# A nanobody against an IS200-like transposase domain

How can one binder cover a surface where greasy side chains lie among polar and charged ones? Burying leucines and aromatic rings is generally favorable, but a polar group that loses its water needs a new partner. The transposase IS200-like domain-containing protein from Candidatus Glassbacteria poses this problem at a site where strands carrying aromatic and polar residues meet a helical region of leucines, tyrosine and charges. All structures and changes in binding described here come from computation, not from measurement.

The target sequence is: MIESYKDLRHRRSLRLPDYDYTAPGAYFVTVCTSMSGNNLGIILAGGEMKINLYGKIVREEWLRAAELRENVELDEFVVMPDHLHGIIILNQAGTVPRAPTLESFSKPTSASLPTIIRYFKAAVTRRIRLTGAKLDQKFWQRGYYKHIIRKTEDINLLREYIIYNPLRRSLSEKS

The starting nanobody is: DVQLVESGGGLVQPGGSLRLSCAASESIEDYILMAWYRQGPGEQRELVAVIIGDGSTDYADSVKGRFTISRDNAKNMVYLLMSNLRPEDTAVYYCNRYNRPPWGQGTQVTVSS

Predicted structure:
Amino acid sequence: MIESYKDLRHRRSLRLPDYDYTAPGAYFVTVCTSMSGNNLGIILAGGEMKINLYGKIVREEWLRAAELRENVELDEFVVMPDHLHGIIILNQAGTVPRAPTLESFSKPTSASLPTIIRYFKAAVTRRIRLTGAKLDQKFWQRGYYKHIIRKTEDINLLREYIIYNPLRRSLSEKS
Amino acid sequence: DVQLVESGGGLVQPGGSLRLSCAASESIEDYILMAWYRQGPGEQRELVAVIIGDGSTDYADSVKGRFTISRDNAKNMVYLLMSNLRPEDTAVYYCNRYNRPPWGQGTQVTVSS
Repeated sequence: MIESYKDLRHRRSLRLPDYDYTAPGAYFVTVCTSMSGNNLGIILAGGEMKINLYGKIVREEWLRAAELRENVELDEFVVMPDHLHGIIILNQAGTVPRAPTLESFSKPTSASLPTIIRYFKAAVTRRIRLTGAKLDQKFWQRGYYKHIIRKTEDINLLREYIIYNPLRRSLSEKS
Repeated sequence: DVQLVESGGGLVQPGGSLRLSCAASESIEDYILMAWYRQGPGEQRELVAVIIGDGSTDYADSVKGRFTISRDNAKNMVYLLMSNLRPEDTAVYYCNRYNRPPWGQGTQVTVSS
């Protein structure tokens, strides 16, 4: 059993010591649902996030966004009851690094952060509608939050926030 | 090395509102996380709200919908607007760079009839 998340995170971080995750294009993003309530799941007593069907779709499409794009690396992410936080690393090259016919592939092969988020949001909404859901309003809020990560300390802090201390609360209020 | 000074606490009746302020001694523009914590009598300090960068926020379930965290980078201020206050919100409230010493003195909020 893992004794603490810091021990696990420290060991994973040490696999690539001195790796500079603050290279241009490292971003912290937040994508929020527009509907009130626990649309993606609930936080149980003891702090565990239990995703529901919609939360599962969100998780799957987030992972798929990187699988579809060569210039995208996903770092830590978490699905919360009404939003997702994630760290996305867009590689500086953005192009196929050893394309032997780079001139024949002079068209852009990378996706921008806005394009990645737009496709992600659209894919989630489509899959939710395919479950038979009636969406009387937009599923997602317009836009998304982003913050450029410029320092290695900040990426580690955000990883810790995502993994160790997502906002966990009692699921019940005192009477 | 940044110093954070909390203010705006006080005595309020249940259902009332307060706005807490956190004045920073230096620019907070580059601090990606700013947070409010609270500590009730005999309890451990707990995270209440977080603001990440200039925009996204997270809240403890017990305060979601009632509390709003915000920041004003130009004024080096972080705020916590508390509404519909309950006796269980009684605590000393602290502003911090997400669990990074040193901690300030905090500001006392007491919700009592």

Numbering is sequential along each chain and follows no antibody scheme. At the outset, the binder's CDR1 rests on target Leu157 and Leu158, CDR2 spans the strands and target Tyr161, and CDR3 also touches that tyrosine. Each mutant is made from the current lead and compared with it.

## CDR2 and the target's strands

G55D, in CDR2, is predicted to be harmful. Binder Gly55 only grazes target Tyr145, and the aspartate adds little more than a brush with His147. The pose shifts, giving binder Ile32 a backbone hydrogen bond to target Asp154 and bringing binder Arg97 against Glu153. However, binder Ser56 loses its hold on target Thr30 and Tyr145, which may outweigh those gains.

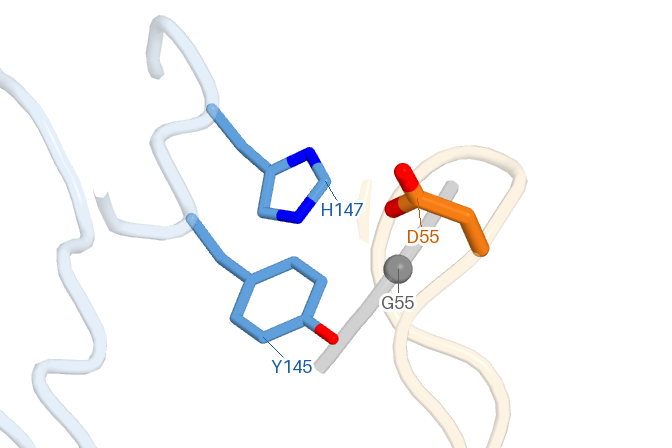
G55D near target Tyr145 and His147, with the old side chain gray, the new one orange and target residues blue. Here and below, any dashes link polar atoms that lie close in one sampled model; the text counts only contacts that most of the models share.

S56Y is predicted to be harmless, but no improvement. Binder Ser56 hydrogen-bonds to target Thr30 and lies against Tyr145. Tyrosine stays in contact with both but bonds to target His83 and His85 instead. As the pose shifts, binder Asp58 loses its own bonds to those histidines and its packing against Tyr161. The trade looks even, and the starting design remains the current lead.

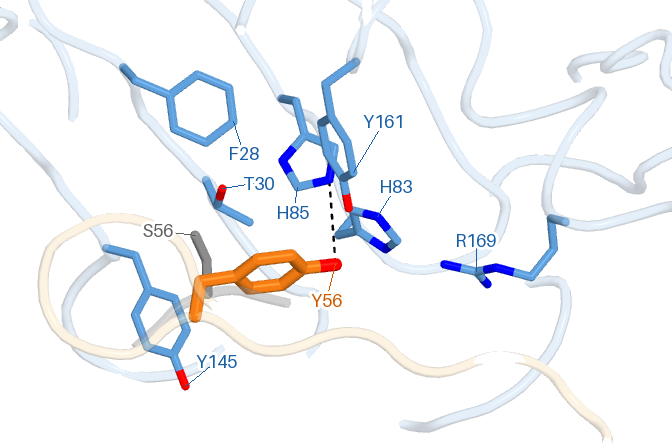
S56Y among target residues including Thr30, His83, His85 and Tyr145.

G55S is expected to reduce affinity sharply. Where glycine lightly touches target Tyr145, serine leaves the nanobody without a reliable modelled position. So faint an original contact does not explain so large a loss.

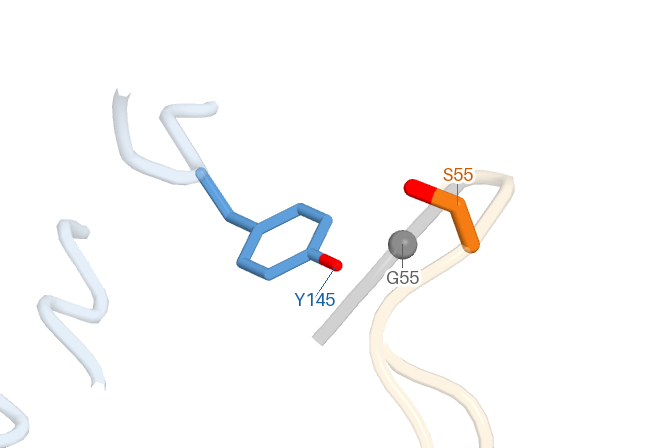
G55S beside target Tyr145.

With S56M, computed binding goes down. Methionine reaches target Phe28 and His85 as well as Thr30 and Tyr145, but gives up serine's hydrogen bond. The pose moves, parting binder Val50 from target Tyr161 and breaking the bonds from binder Asp58 to the histidines. Unlike tyrosine, methionine offers no polar contact in return, which may be the difference.

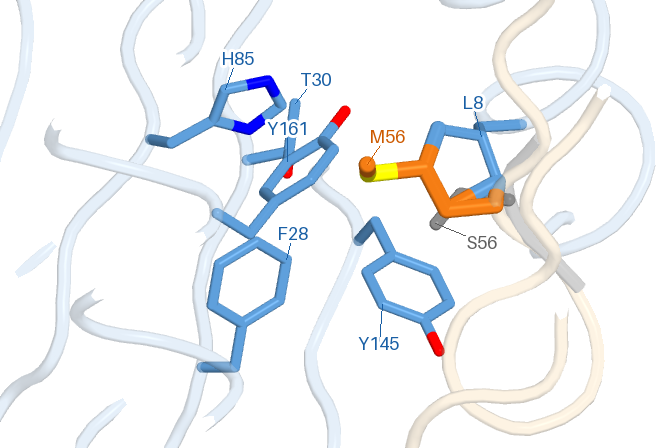
S56M near target Phe28, Thr30, His85 and Tyr145, with the old binder laid onto the new pose.

The V50A mutant is a much poorer predicted binder. Val50, in CDR2, sits against the ring of target Tyr161, and with alanine no dependable complex emerges. A lone methyl group is probably too short to supply that packing.

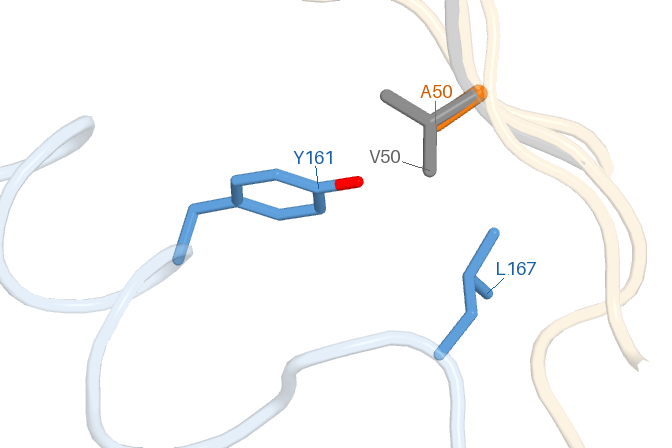
V50A laid onto the earlier design's pose, near target Tyr161 and Leu167.

## CDR3 and CDR2 across the helix and strands

R100K, in CDR3, is predicted to be very harmful. Binder Arg100 makes only glancing contact with target Leu157, yet the lysine mutant cannot be placed with confidence. The contacts offer no clear reason, though keeping the positive charge is evidently not enough.

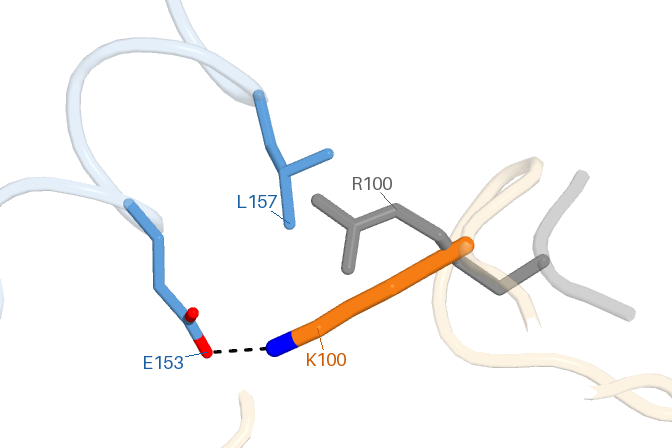
R100K near target Glu153 and Leu157.

S56E/Y59L/Y98F is expected to enhance affinity and becomes the current lead. Binder Glu56 keeps the hydrogen bond to target Thr30 and adds another to His147, as suits a longer side chain tipped with acceptors. In CDR2, Leu59 gives up tyrosine's faint contacts with target Leu167 and Arg169. In CDR3, Phe98 stays on target Tyr161 and also meets Glu160.

The pose shifts too. Binder Ile52 gains target His147, and binder Asp58 exchanges its histidine bonds for a salt bridge with target Arg168. Because the mutations arrive together, none can be given the credit alone.

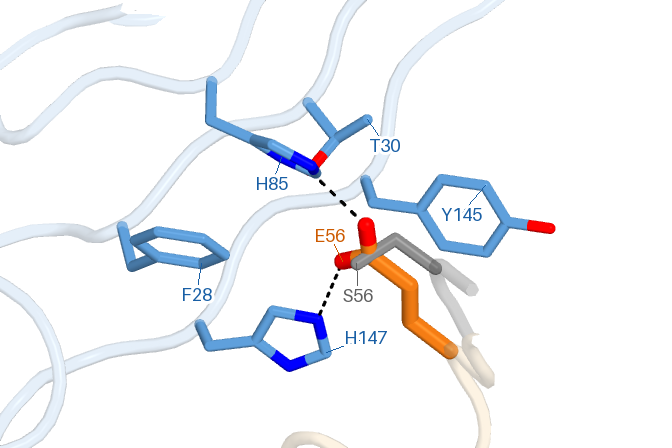
S56E among target Phe28, Thr30, His85, Tyr145 and His147.

E56M makes this new lead a poorer predicted binder. Methionine lies against target Thr30, His85 and Tyr145, but the hydrogen bonds to Thr30 and His147 disappear, and binder Ile52 leaves His147 as the pose moves. Methionine has now lost to both serine and glutamate, while tyrosine matches serine. This suggests that the polar side chains on these strands need a hydrogen-bonding partner at binder position 56.

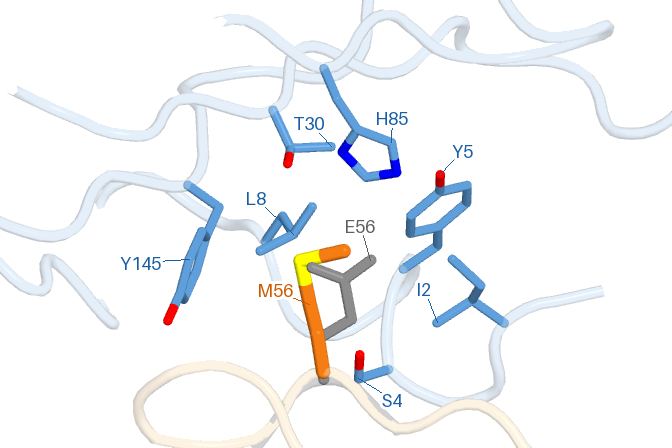
E56M near target Thr30, His85 and Tyr145, with the old binder laid onto the new pose.

## Charged residues along the helix

Computed binding goes down steeply with D30K, in CDR1. In the current lead, binder Asp30 rests against target Lys151, whereas lysine only skims Lys151 and Asp154. In the shifted pose, binder Phe98 gains target Pro166, but framework Leu47 leaves target Arg168 and binder Arg97 loses its salt bridge with Asp154. Repulsion between the lysines is a plausible trigger.

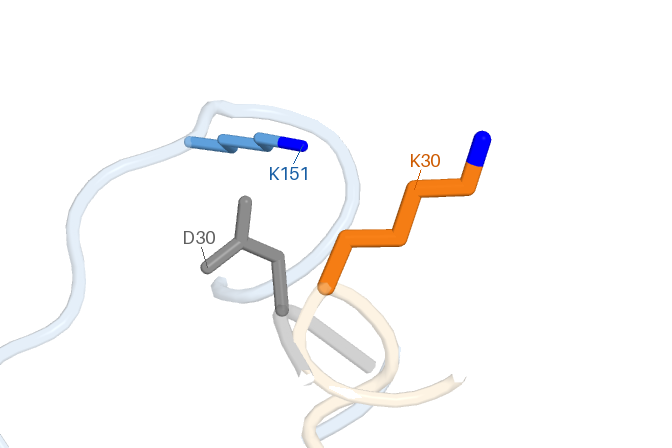
D30K beside target Lys151, with the old binder laid onto the new pose.

R100P is expected to reduce affinity greatly. In this lead, binder Arg100 lies along target Leu157 and forms a salt bridge with Glu160, while proline makes no lasting contact. Binder Asp58 also loses its salt bridge to target Arg168, although Phe98 now touches that arginine. Proline probably lacks the reach to cover the helix, and its ring may constrain CDR3.

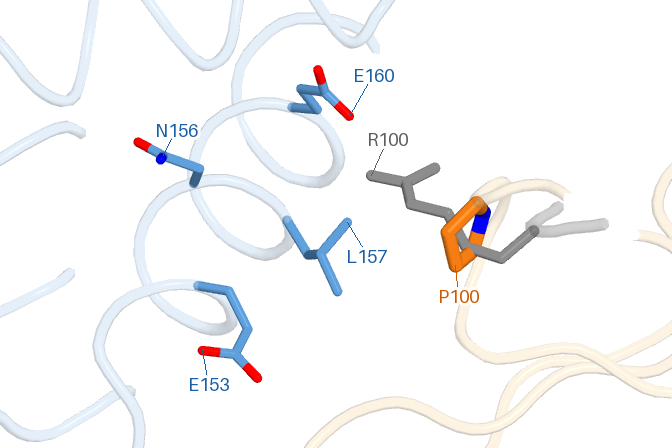
R100P near target Glu153, Asn156, Leu157 and Glu160.

R97M is predicted to be strongly harmful. Arg97, in CDR3, forms salt bridges with target Glu153 and Asp154. Methionine is long but neutral and merely brushes Leu157. The pose shifts, and binder Asp58 loses its pairing with target Arg168. This acidic end of the helix appears to need a positive partner.

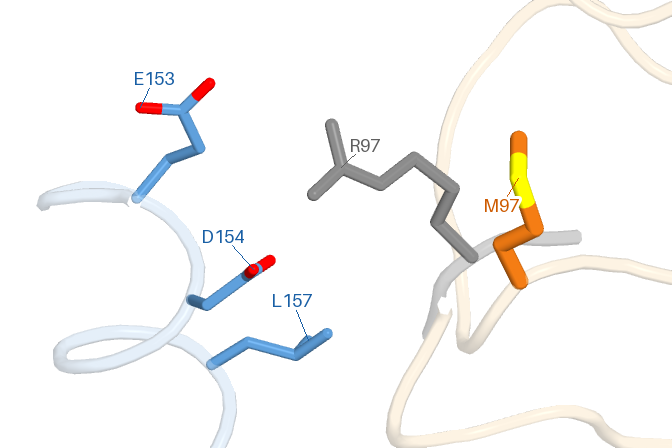
R97M near target Glu153, Asp154 and Leu157.

## CDR2 and the aromatic patch

G55D, now made in the triple mutant, is predicted to be helpful and is carried forward. Here binder Gly55 has no steady partner, while aspartate settles against target Tyr145. Binder Leu33 also moves from target Leu157 and Leu158 to Tyr161.

The same mutation lowers computed binding in the starting design, where it shifts the pose and detaches residue 56. In this lead, Glu56 keeps its contacts. The value of aspartate therefore seems to depend on how the surrounding loop sits.

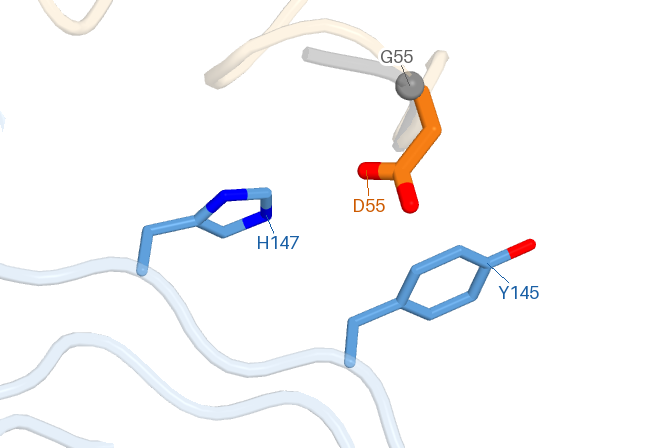
G55D near target Tyr145 and His147.

The I52Y mutant is a far poorer predicted binder. Ile52, in CDR2, nestles among target Phe28, His147, Leu158 and Tyr161, where the strands meet the helix. Tyrosine yields no trustworthy pose, perhaps because its large ring and hydroxyl do not fit this mostly nonpolar space.

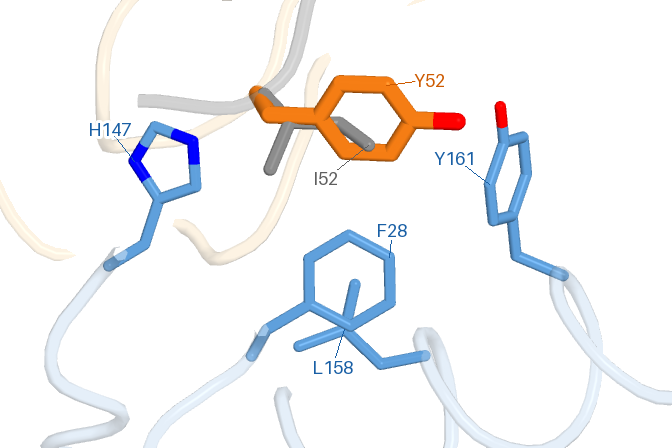
I52Y laid onto the earlier design's pose, among target Phe28, His147, Leu158 and Tyr161.

I52S also sends computed binding far down. Again the complex cannot be modelled reliably, and a small polar serine would presumably leave isoleucine's space unfilled. With both a larger and a smaller replacement disfavored, the site seems to select for shape and nonpolar character.

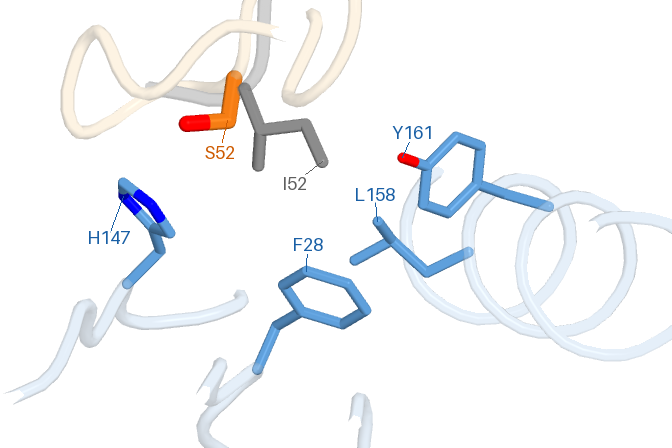
I52S laid onto the earlier design's pose, among target Phe28, His147, Leu158 and Tyr161.

## CDR3 on the helix face

R97T is expected to reduce affinity severely. Threonine cannot reproduce the salt bridges from binder Arg97 to target Glu153 and Asp154, and the mutant's placement is uncertain. Since both a long and a short neutral residue fare badly, charge is the likely requirement.

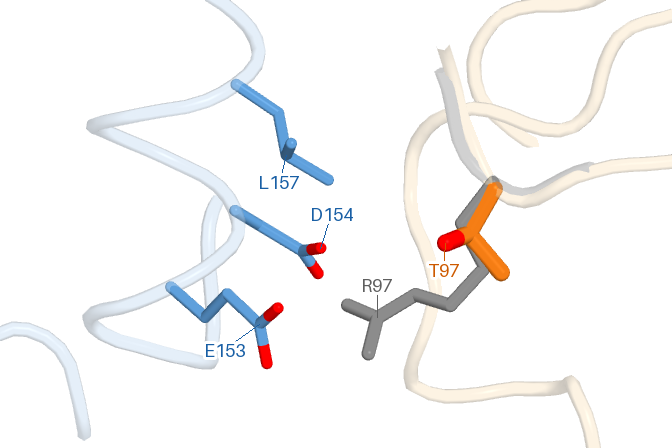
R97T laid onto the earlier design's pose, near target Glu153, Asp154 and Leu157.

R100W gives a better predicted binder, which becomes the current lead. Tryptophan gives up the salt bridge with target Glu160 but lies against both Leu157 and Glu153. Binder Leu33 returns from target Tyr161 to Leu157 and Leu158, and binder Arg97 adds packing against Glu153. Taken with the lysine and proline mutants, this suggests that position 100 benefits more from a broad, flat group with enough reach than from charge. Arginine and tryptophan both carry such a group.

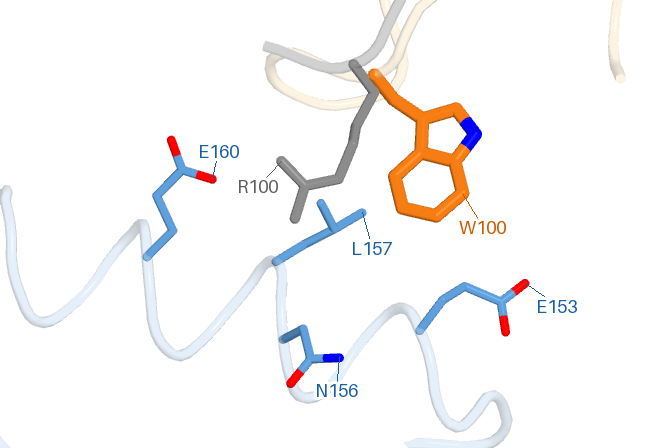
R100W near target Glu153, Asn156, Leu157 and Glu160.

G53Y/F98Y/N99G is predicted to be very harmful. In the current lead, Gly53 of CDR2 grazes target His147, binder Phe98 rests on Glu160 and Tyr161, and binder Asn99 has no regular partner. The mutant finds no convincing pose. Tyr53 might crowd the strands, Gly99 might loosen CDR3, or the restored hydroxyl at 98 might no longer fit, but these effects cannot be separated.

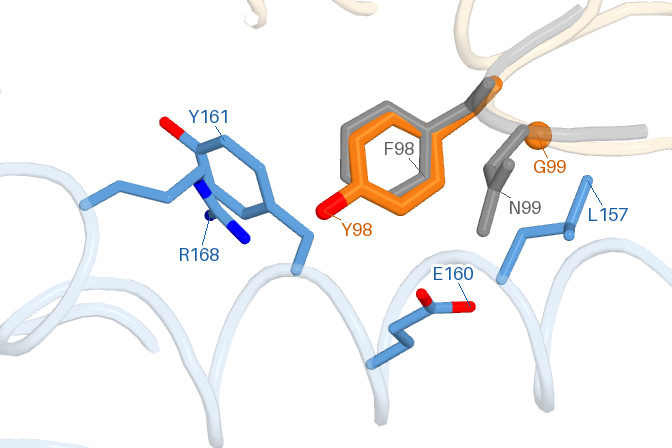
F98Y/N99G laid onto the earlier design's pose, near target Leu157, Glu160, Tyr161 and Arg168.

## The whole interface

The best design overall carries G55D/S56E/Y59L/Y98F/R100W. It is a far better predicted binder than the starting nanobody, and its interface is modelled with confidence.

Its sequence is: DVQLVESGGGLVQPGGSLRLSCAASESIEDYILMAWYRQGPGEQRELVAVIIGDDETDLADSVKGRFTISRDNAKNMVYLLMSNLRPEDTAVYYCNRFNWPPWGQGTQVTVSS

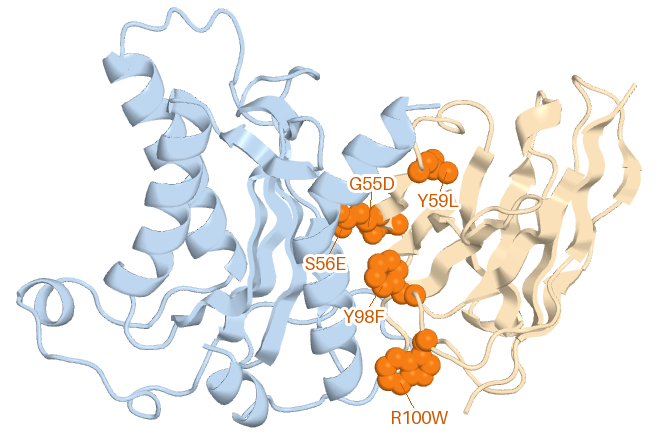
The final complex, with the target pale blue, the binder pale orange and side chains that differ from the start as orange spheres.

The predictions favor a nonpolar center with matched polar partners around it. Binder Val50 and Ile52 supply branched aliphatic side chains against target Tyr161 and its neighbors. An aromatic ring at binder position 98 also meets that tyrosine, and binder Ile32 and Leu33 cover the helix leucines, though none of these last three positions is tested alone.

Around this center, the predictions favor a hydrogen-bonding residue at binder position 56, where glutamate reaches target Thr30 and His147. They also favor arginine at 97 facing target Glu153 and Asp154, tryptophan at 100 over target Leu157, and aspartate over lysine at 30 beside target Lys151. Aspartate at 55, against target Tyr145, is favored only once S56E/Y59L/Y98F is in place.

The binder changes to avoid are shrinking Val50, putting a bulky or small polar residue at 52, neutralizing Arg97, and placing a positive charge at 30. Methionine at 56, lysine or proline at 100 and, at least in the starting design, serine at 55 are also predicted to weaken binding.